# Reading a minibinder's interface with a bacterial 4,5-DOPA dioxygenase

The starting design was a 66-residue minibinder that presented a helix, three strands and its C-terminal tail to a loop-rich site on bacterial 4,5-DOPA dioxygenase extradiol. All structures and binding outcomes here were computed, and none was measured in an experiment.

Target sequence: MMPALFVGHGSPMNALSENDFSREWKRLGATIERPRAILAVSAHWLRRGTAVTAMTQPATIHDFYGFPEELFSVQYQAPGSPELARRVADLVGSTALDQEWGLDHGTWSVLVHMYPEANIPVVQLSLDIQLSAQEHYDLGRRLQPLREEGILILGSGDIVHNLGRMDWGRRQGFDWAESVNEQVKQWIKAEDHRSVIDCEKLGGDFKQAIPTPDHFWPLLYVLGASKVGEAMEFFNDAIPFGAISMTGVKIG

Starting binder sequence: MKRRRLSPEETASVLEEVLGIDPEDYDDDDIVVYVFVSENGNSVVLAIADPDDDDEENWRYFRLDF

The binder's last residue, F66, sat in a pocket. Its ring lay among target G10, S11, L163, M166, W168, F241 and I244, while its backbone hydrogen-bonded to target H44, H161 and H215. Strand 3, leading into this tail, ran along target residues 63 to 67, with binder R63 pairing backbone to backbone with target Y65.

Target W168 was the other focus. Binder E10, V14 and V18 from the helix and V44 and L46 from strand 2 gathered around it, and binder E10 and S13 hydrogen-bonded to its backbone. On the same target loop, binder R4 bonded to the backbone of M166, and binder E17 formed a salt bridge with R171.

## 1. Y61→M and D65→A

The first variant combined Y61→M and D65→A in strand 3, and predicted affinity fell. Binder Y61 had rested on target Y65, which methionine only grazed. Alanine kept the backbone hydrogen bond to target H105, met target F64 and removed a negative charge beside target D63.

That relief looked attractive, but binder R63 lost its salt bridge to target D63, binder E10 its bond to target W168, and binder L64 its contact with target F67. Either swap could have been responsible, and neither was kept.

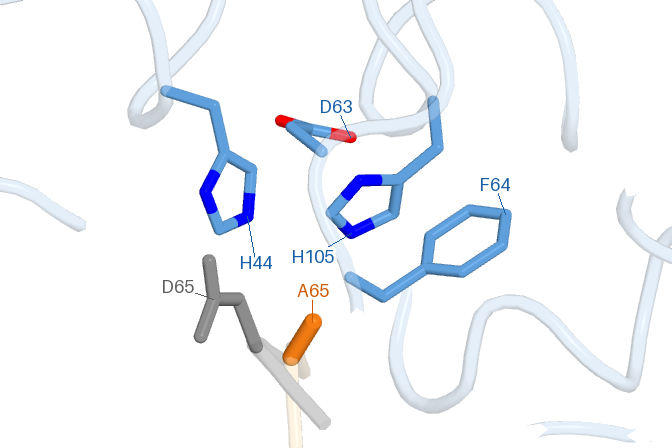
Binder D65→A near target H44, D63, F64 and H105, with the old side chain gray, the new one orange and target residues blue. Each close-up shows one of several predicted models, with close polar atoms joined by dashes; the text counts only contacts that most of the models share.

## 2. R4→T and R60→E

Pairing R4→T in the N-terminal loop with R60→E in strand 3 gave a predicted loss. Binder R4 had hydrogen-bonded to the backbone of target M166, whereas R60 had only brushed target G66. The variant could not be placed reliably, leaving no new contacts to read. Threonine was probably too short to replace the arginine's bond, though the charge reversal at 60 may also have mattered. The starting design stayed.

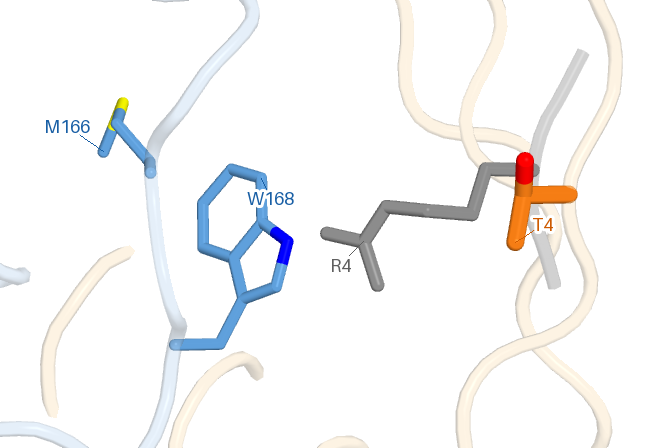
Binder R4→T, with target M166 and W168.

## 3. N40→W

With the loop swap N40→W, predicted affinity stayed about level. The asparagine had made glancing contact with target T212, and the tryptophan found no lasting partner. A large ring generally helps only when it has a surface to cover, and this position apparently offered none. The swap was dropped.

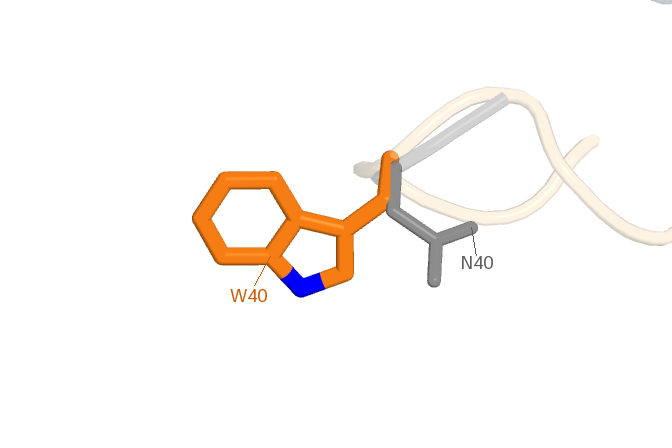
Binder N40→W, with no target residue near enough to be drawn.

## 4. N42→R and P51→K

Two loop swaps, N42→R and P51→K, produced a predicted gain. Binder N42 had hydrogen-bonded to target T212. Arginine instead lay against target L46 and formed a salt bridge with target D214, a setting suited to its long aliphatic stem and charged tip.

Position 51 had no steady contact before or after, so R42 was the likelier contributor, although the swaps were never separated. Both were carried into the best design so far.

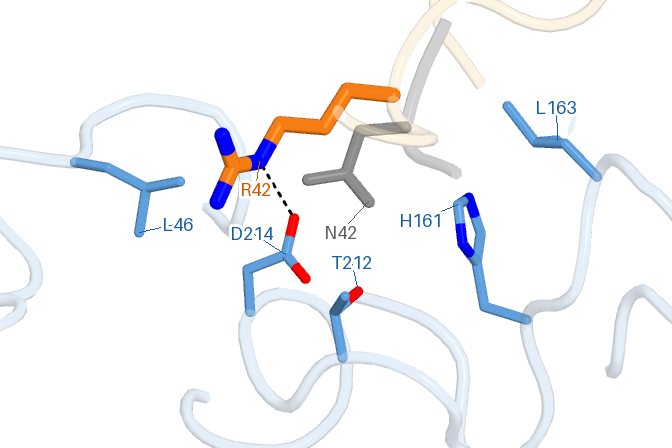
Binder N42→R among target L46, H161, L163, T212 and D214.

## 5. D65→N

Predicted affinity fell when D65→N was made alone in strand 3. Asparagine kept the backbone bond to target H105 and replaced the like-charge pairing with hydrogen bonds to the side chain and backbone of target D63. Binder R63 also gained packing against target Y65.

These contacts looked favorable and did not explain the loss. The negative charge may have served some purpose near the pocket's histidines, but that was only an inference. Aspartate was retained.

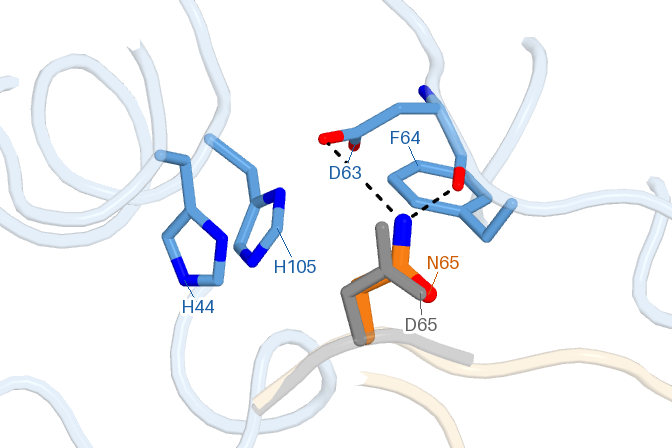
Binder D65→N beside target H44, D63, F64 and H105.

## 6. R4→S

The single loop swap R4→S caused a large predicted loss. Arginine had reached the backbone of target M166, and with serine the binder had no dependable placement. Position 4 was isolated this time, and the result agreed in direction with the threonine variant. A long, positively charged hydrogen-bond donor seemed to do something here that a short hydroxyl side chain could not, and R4 stayed.

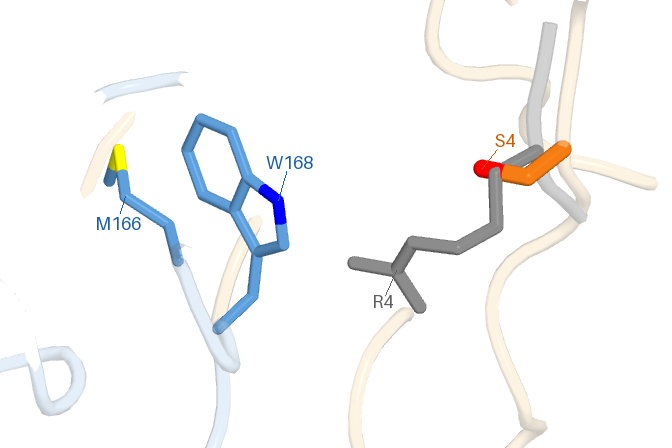
Binder R4→S, shown with target M166 and W168.

## 7. G41→L

Making G41→L in the loop before strand 2 left predicted affinity essentially unchanged. Glycine had skimmed target H161 and L163, while leucine settled against target P211. Binder R42 also gained a bond to the backbone of target A43, and binder L64 met target M13 and F64. The extra contacts brought no clear benefit, perhaps because replacing a loop glycine carried a conformational cost. The variant was not adopted.

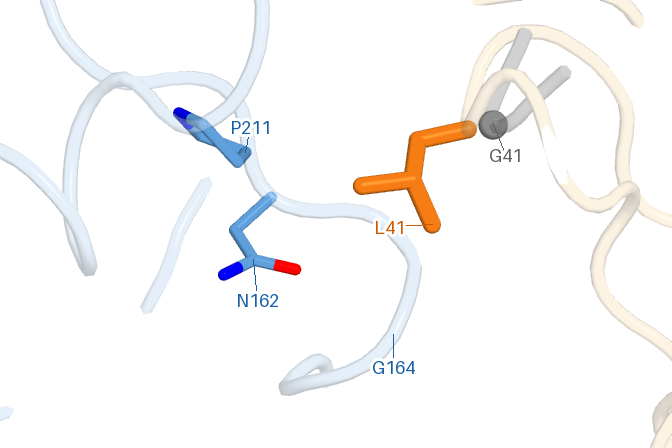
Binder G41→L near target N162, G164 and P211.

## 8. L46→R, R60→M and Y61→A

This variant joined L46→R in strand 2 to R60→M and Y61→A in strand 3, and predicted affinity fell steeply. In the best design so far, binder L46 leaned on target W168, while R60 and Y61 lay only lightly against the target's Y65–G66 stretch. No trustworthy bound arrangement emerged afterward. Putting a charge into the hydrophobic cluster around W168 was the most plausible cause, though the other swaps could not be cleared. All three were discarded.

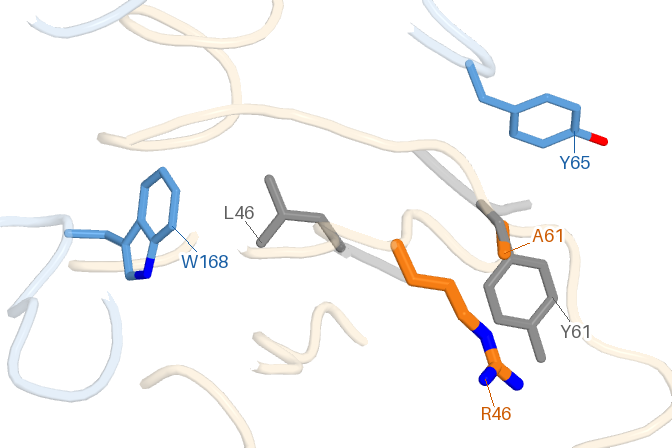
Binder Y61→A and L46→R with target Y65 and W168, the variant superimposed on the earlier design's pose.

## 9. L6→D, R63→L and L64→H

Together, L6→D in the N-terminal loop and R63→L and L64→H in strand 3 brought a large predicted loss. Binder L6 had just reached target W168. Binder R63 had bonded to the backbones of target D63 and Y65, and binder L64 had nestled against target P12 and F67.

The variant's position on the target was too uncertain to interpret. Polar groups replacing leucines near nonpolar surfaces could have hurt, as could losing arginine's hydrogen-bonding side chain. None of the swaps went forward.

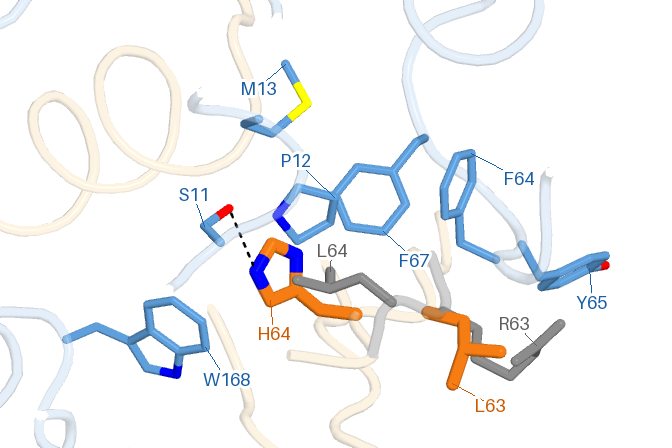
Binder L64→H and R63→L, with target residues including P12, F64, Y65 and F67.

## 10. V18→W

The helix swap V18→W lowered predicted affinity. Valine had fitted against target W168 and F241, whereas tryptophan kept W168 but exchanged F241 for M13. Strand 3 picked up packing on target F64 and Y65, yet binder F66 lost its contact with target G10 and its backbone bond to target H161. The bulky ring may have nudged the tail out of its seat. Valine remained.

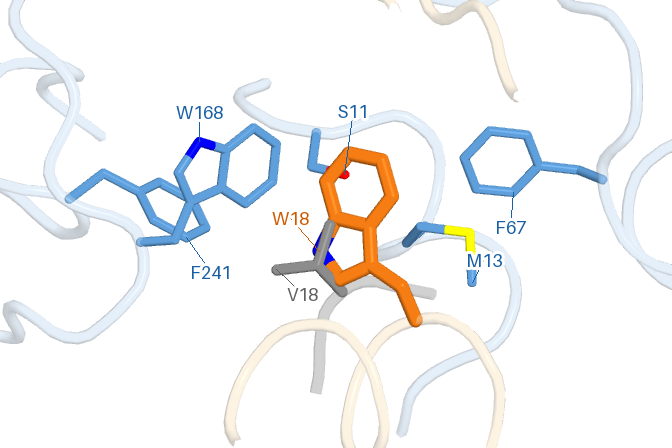
Binder V18→W amid target S11, M13, F67, W168 and F241.

## 11. Y61→V and D65→E

Y61→V and D65→E, both in strand 3, made little difference to predicted affinity. Valine brushed target Y65 and G66 much as tyrosine had. Glutamate preserved both the backbone bond to target H105 and the negative charge near target D63.

Set beside the alanine and asparagine variants, this suggested that charge mattered more than exact length at binder position 65, and that the ring at 61 was dispensable. The best design so far was unchanged.

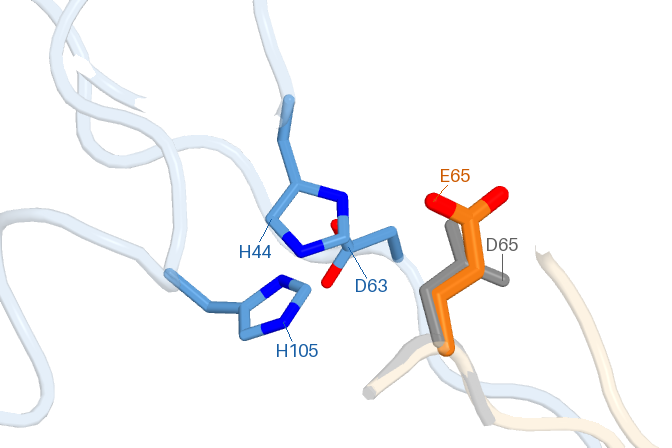
Binder D65→E next to target H44, D63 and H105.

## 12. F66→S

At the C-terminus, F66→S sent predicted affinity sharply down. Phenylalanine had filled the pocket lined by target L163, W168, F241, I244 and their neighbors, and the serine variant yielded no reliable pose. Serine had the same backbone atoms to offer target H44, H161 and H215, so the ring probably both supplied hydrophobic burial and held those atoms in place. F66 was kept.

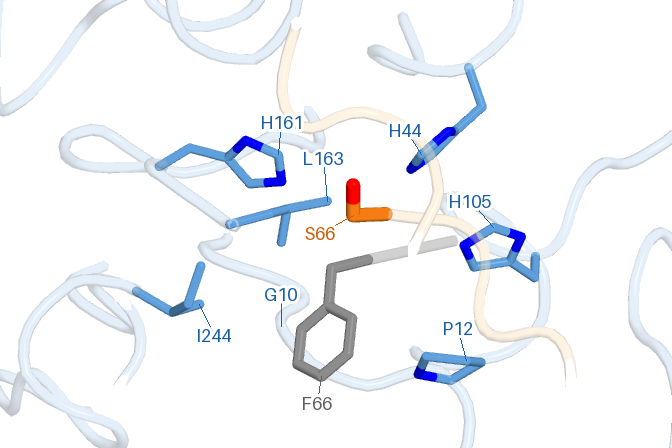
Binder F66→S with target residues including H44, H161, L163 and I244, the variant overlaid on the earlier design's pose.

## 13. G41→L, F62→L and L64→V

Combining the loop swap G41→L with F62→L and L64→V in strand 3 led to a predicted loss. Binder L62 still lay on target G66 and F67, but the shorter V64 held only F67 and gave up target P12. L41 found no stable contact this time, and binder V37 came away from target L163.

New contacts from binder L6 to target W168 and from binder R60 to the backbone of target G66 did not compensate. Since G41→L alone had been neutral, the smaller strand side chains were the likelier cause. The variant was set aside.

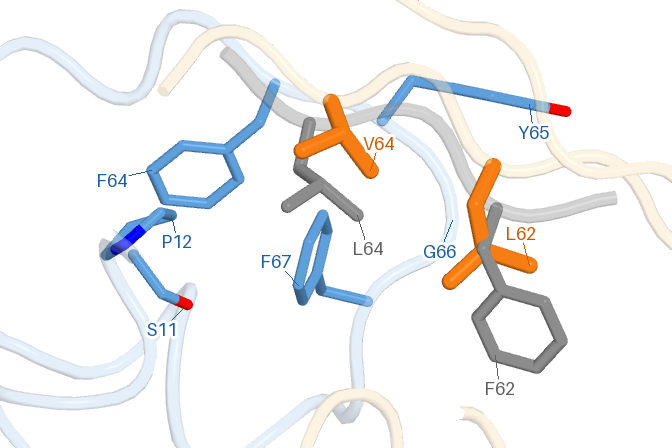
Binder F62→L and L64→V facing target residues including P12, G66 and F67.

## 14. L46→F

Predicted affinity rose with L46→F in the binder's strand 2. Both side chains lay against target W168, and no new partner appeared. Some packing was actually lost, between binder E10 and target D167, binder V44 and target L163, and binder F66 and target M166.

The gain belonged to this swap alone, but its mechanism had to be inferred: a phenyl ring may have matched the broad indole better than leucine did. F46 joined the best design so far.

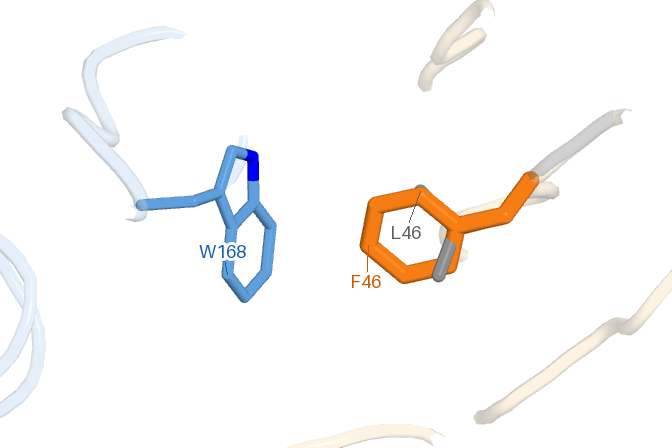
Binder L46→F beside target W168.

## 15. E16→A, I21→L and G41→L

E16→A in the helix, with I21→L and G41→L in loops, yielded a predicted gain. Positions 16 and 21 had no persistent target contact in either form. At 41, glycine's light touch on target H161 and L163 again gave way to leucine packing against target P211.

That contact had brought no gain in variant 7, so it did not explain this one by itself. Alanine might have steadied the helix, or L41 might have been more useful alongside F46. All three swaps were carried forward.

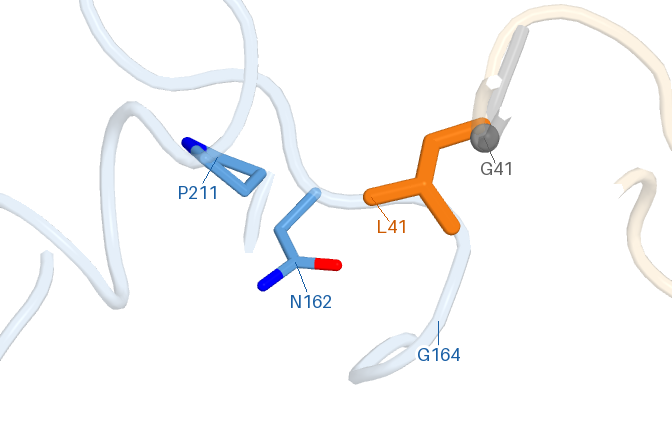
Binder G41→L with target N162, G164 and P211.

## 16. E10→I, V18→L and D65→T

When E10→I and V18→L in the helix accompanied D65→T in strand 3, predicted affinity fell a long way. Isoleucine still touched target W168 but could not reproduce glutamate's bond to its backbone. Binder L18 left target W168 and F241 and merely grazed M13. Binder S13 lost its bond to W168 and V14 its packing there, suggesting that the helix had shifted.

Threonine lay against target D63 and H105 and kept the backbone bond to H105, but lacked the charge. Binder V44 and F66 regained packing on target L163 and M166, respectively, while F66 lost its bond to target H161. No single swap could be blamed, and none was kept.

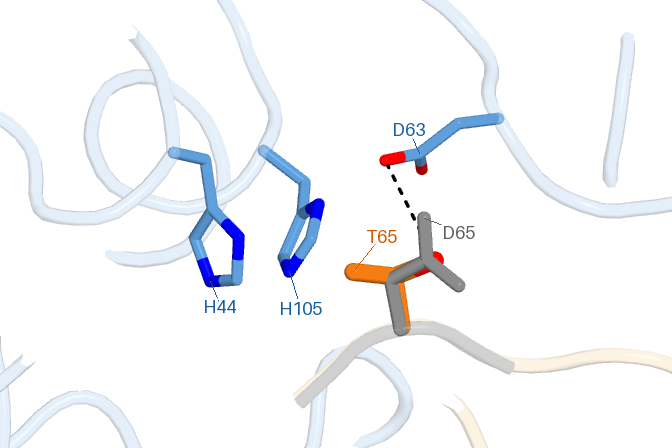
Binder D65→T near target H44, D63 and H105.

## The final design and what the target wants

The best design overall was variant 15, carrying E16→A, I21→L, G41→L, N42→R, L46→F and P51→K. It showed a large predicted gain over the start, and its interface was modelled with confidence.

Final binder sequence: MKRRRLSPEETASVLAEVLGLDPEDYDDDDIVVYVFVSENLRSVVFAIADKDDDDEENWRYFRLDF

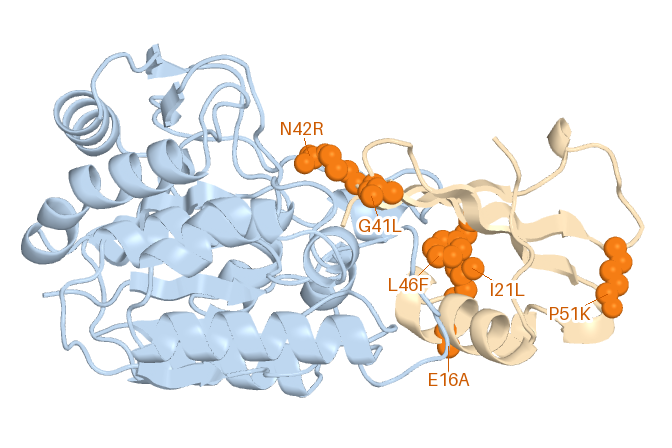
The whole final complex, with the target pale blue, the binder pale orange and side chains that differ from the start as orange spheres.

The predictions favored a terminal phenylalanine at binder position 66, its ring buried and its backbone meeting the target's histidines. Around target W168, they favored an aromatic ring at binder 46 and a compact valine at 18, with binder R4, E10 and S13 available to bond to that loop's backbone. Along strand 3, they supported keeping F62, R63 and L64, and an acidic residue at 65 despite nearby target D63. Arginine at binder 42, reaching target D214, probably helped, while the value of leucine at 41 remained uncertain.

The predictions argued against serine at binder 4 or 66, tryptophan at 18 and a neutral amide at 65. Less directly, because the swaps came in groups, they also argued against a charge at 46 and smaller or polar side chains facing target P12 and F67.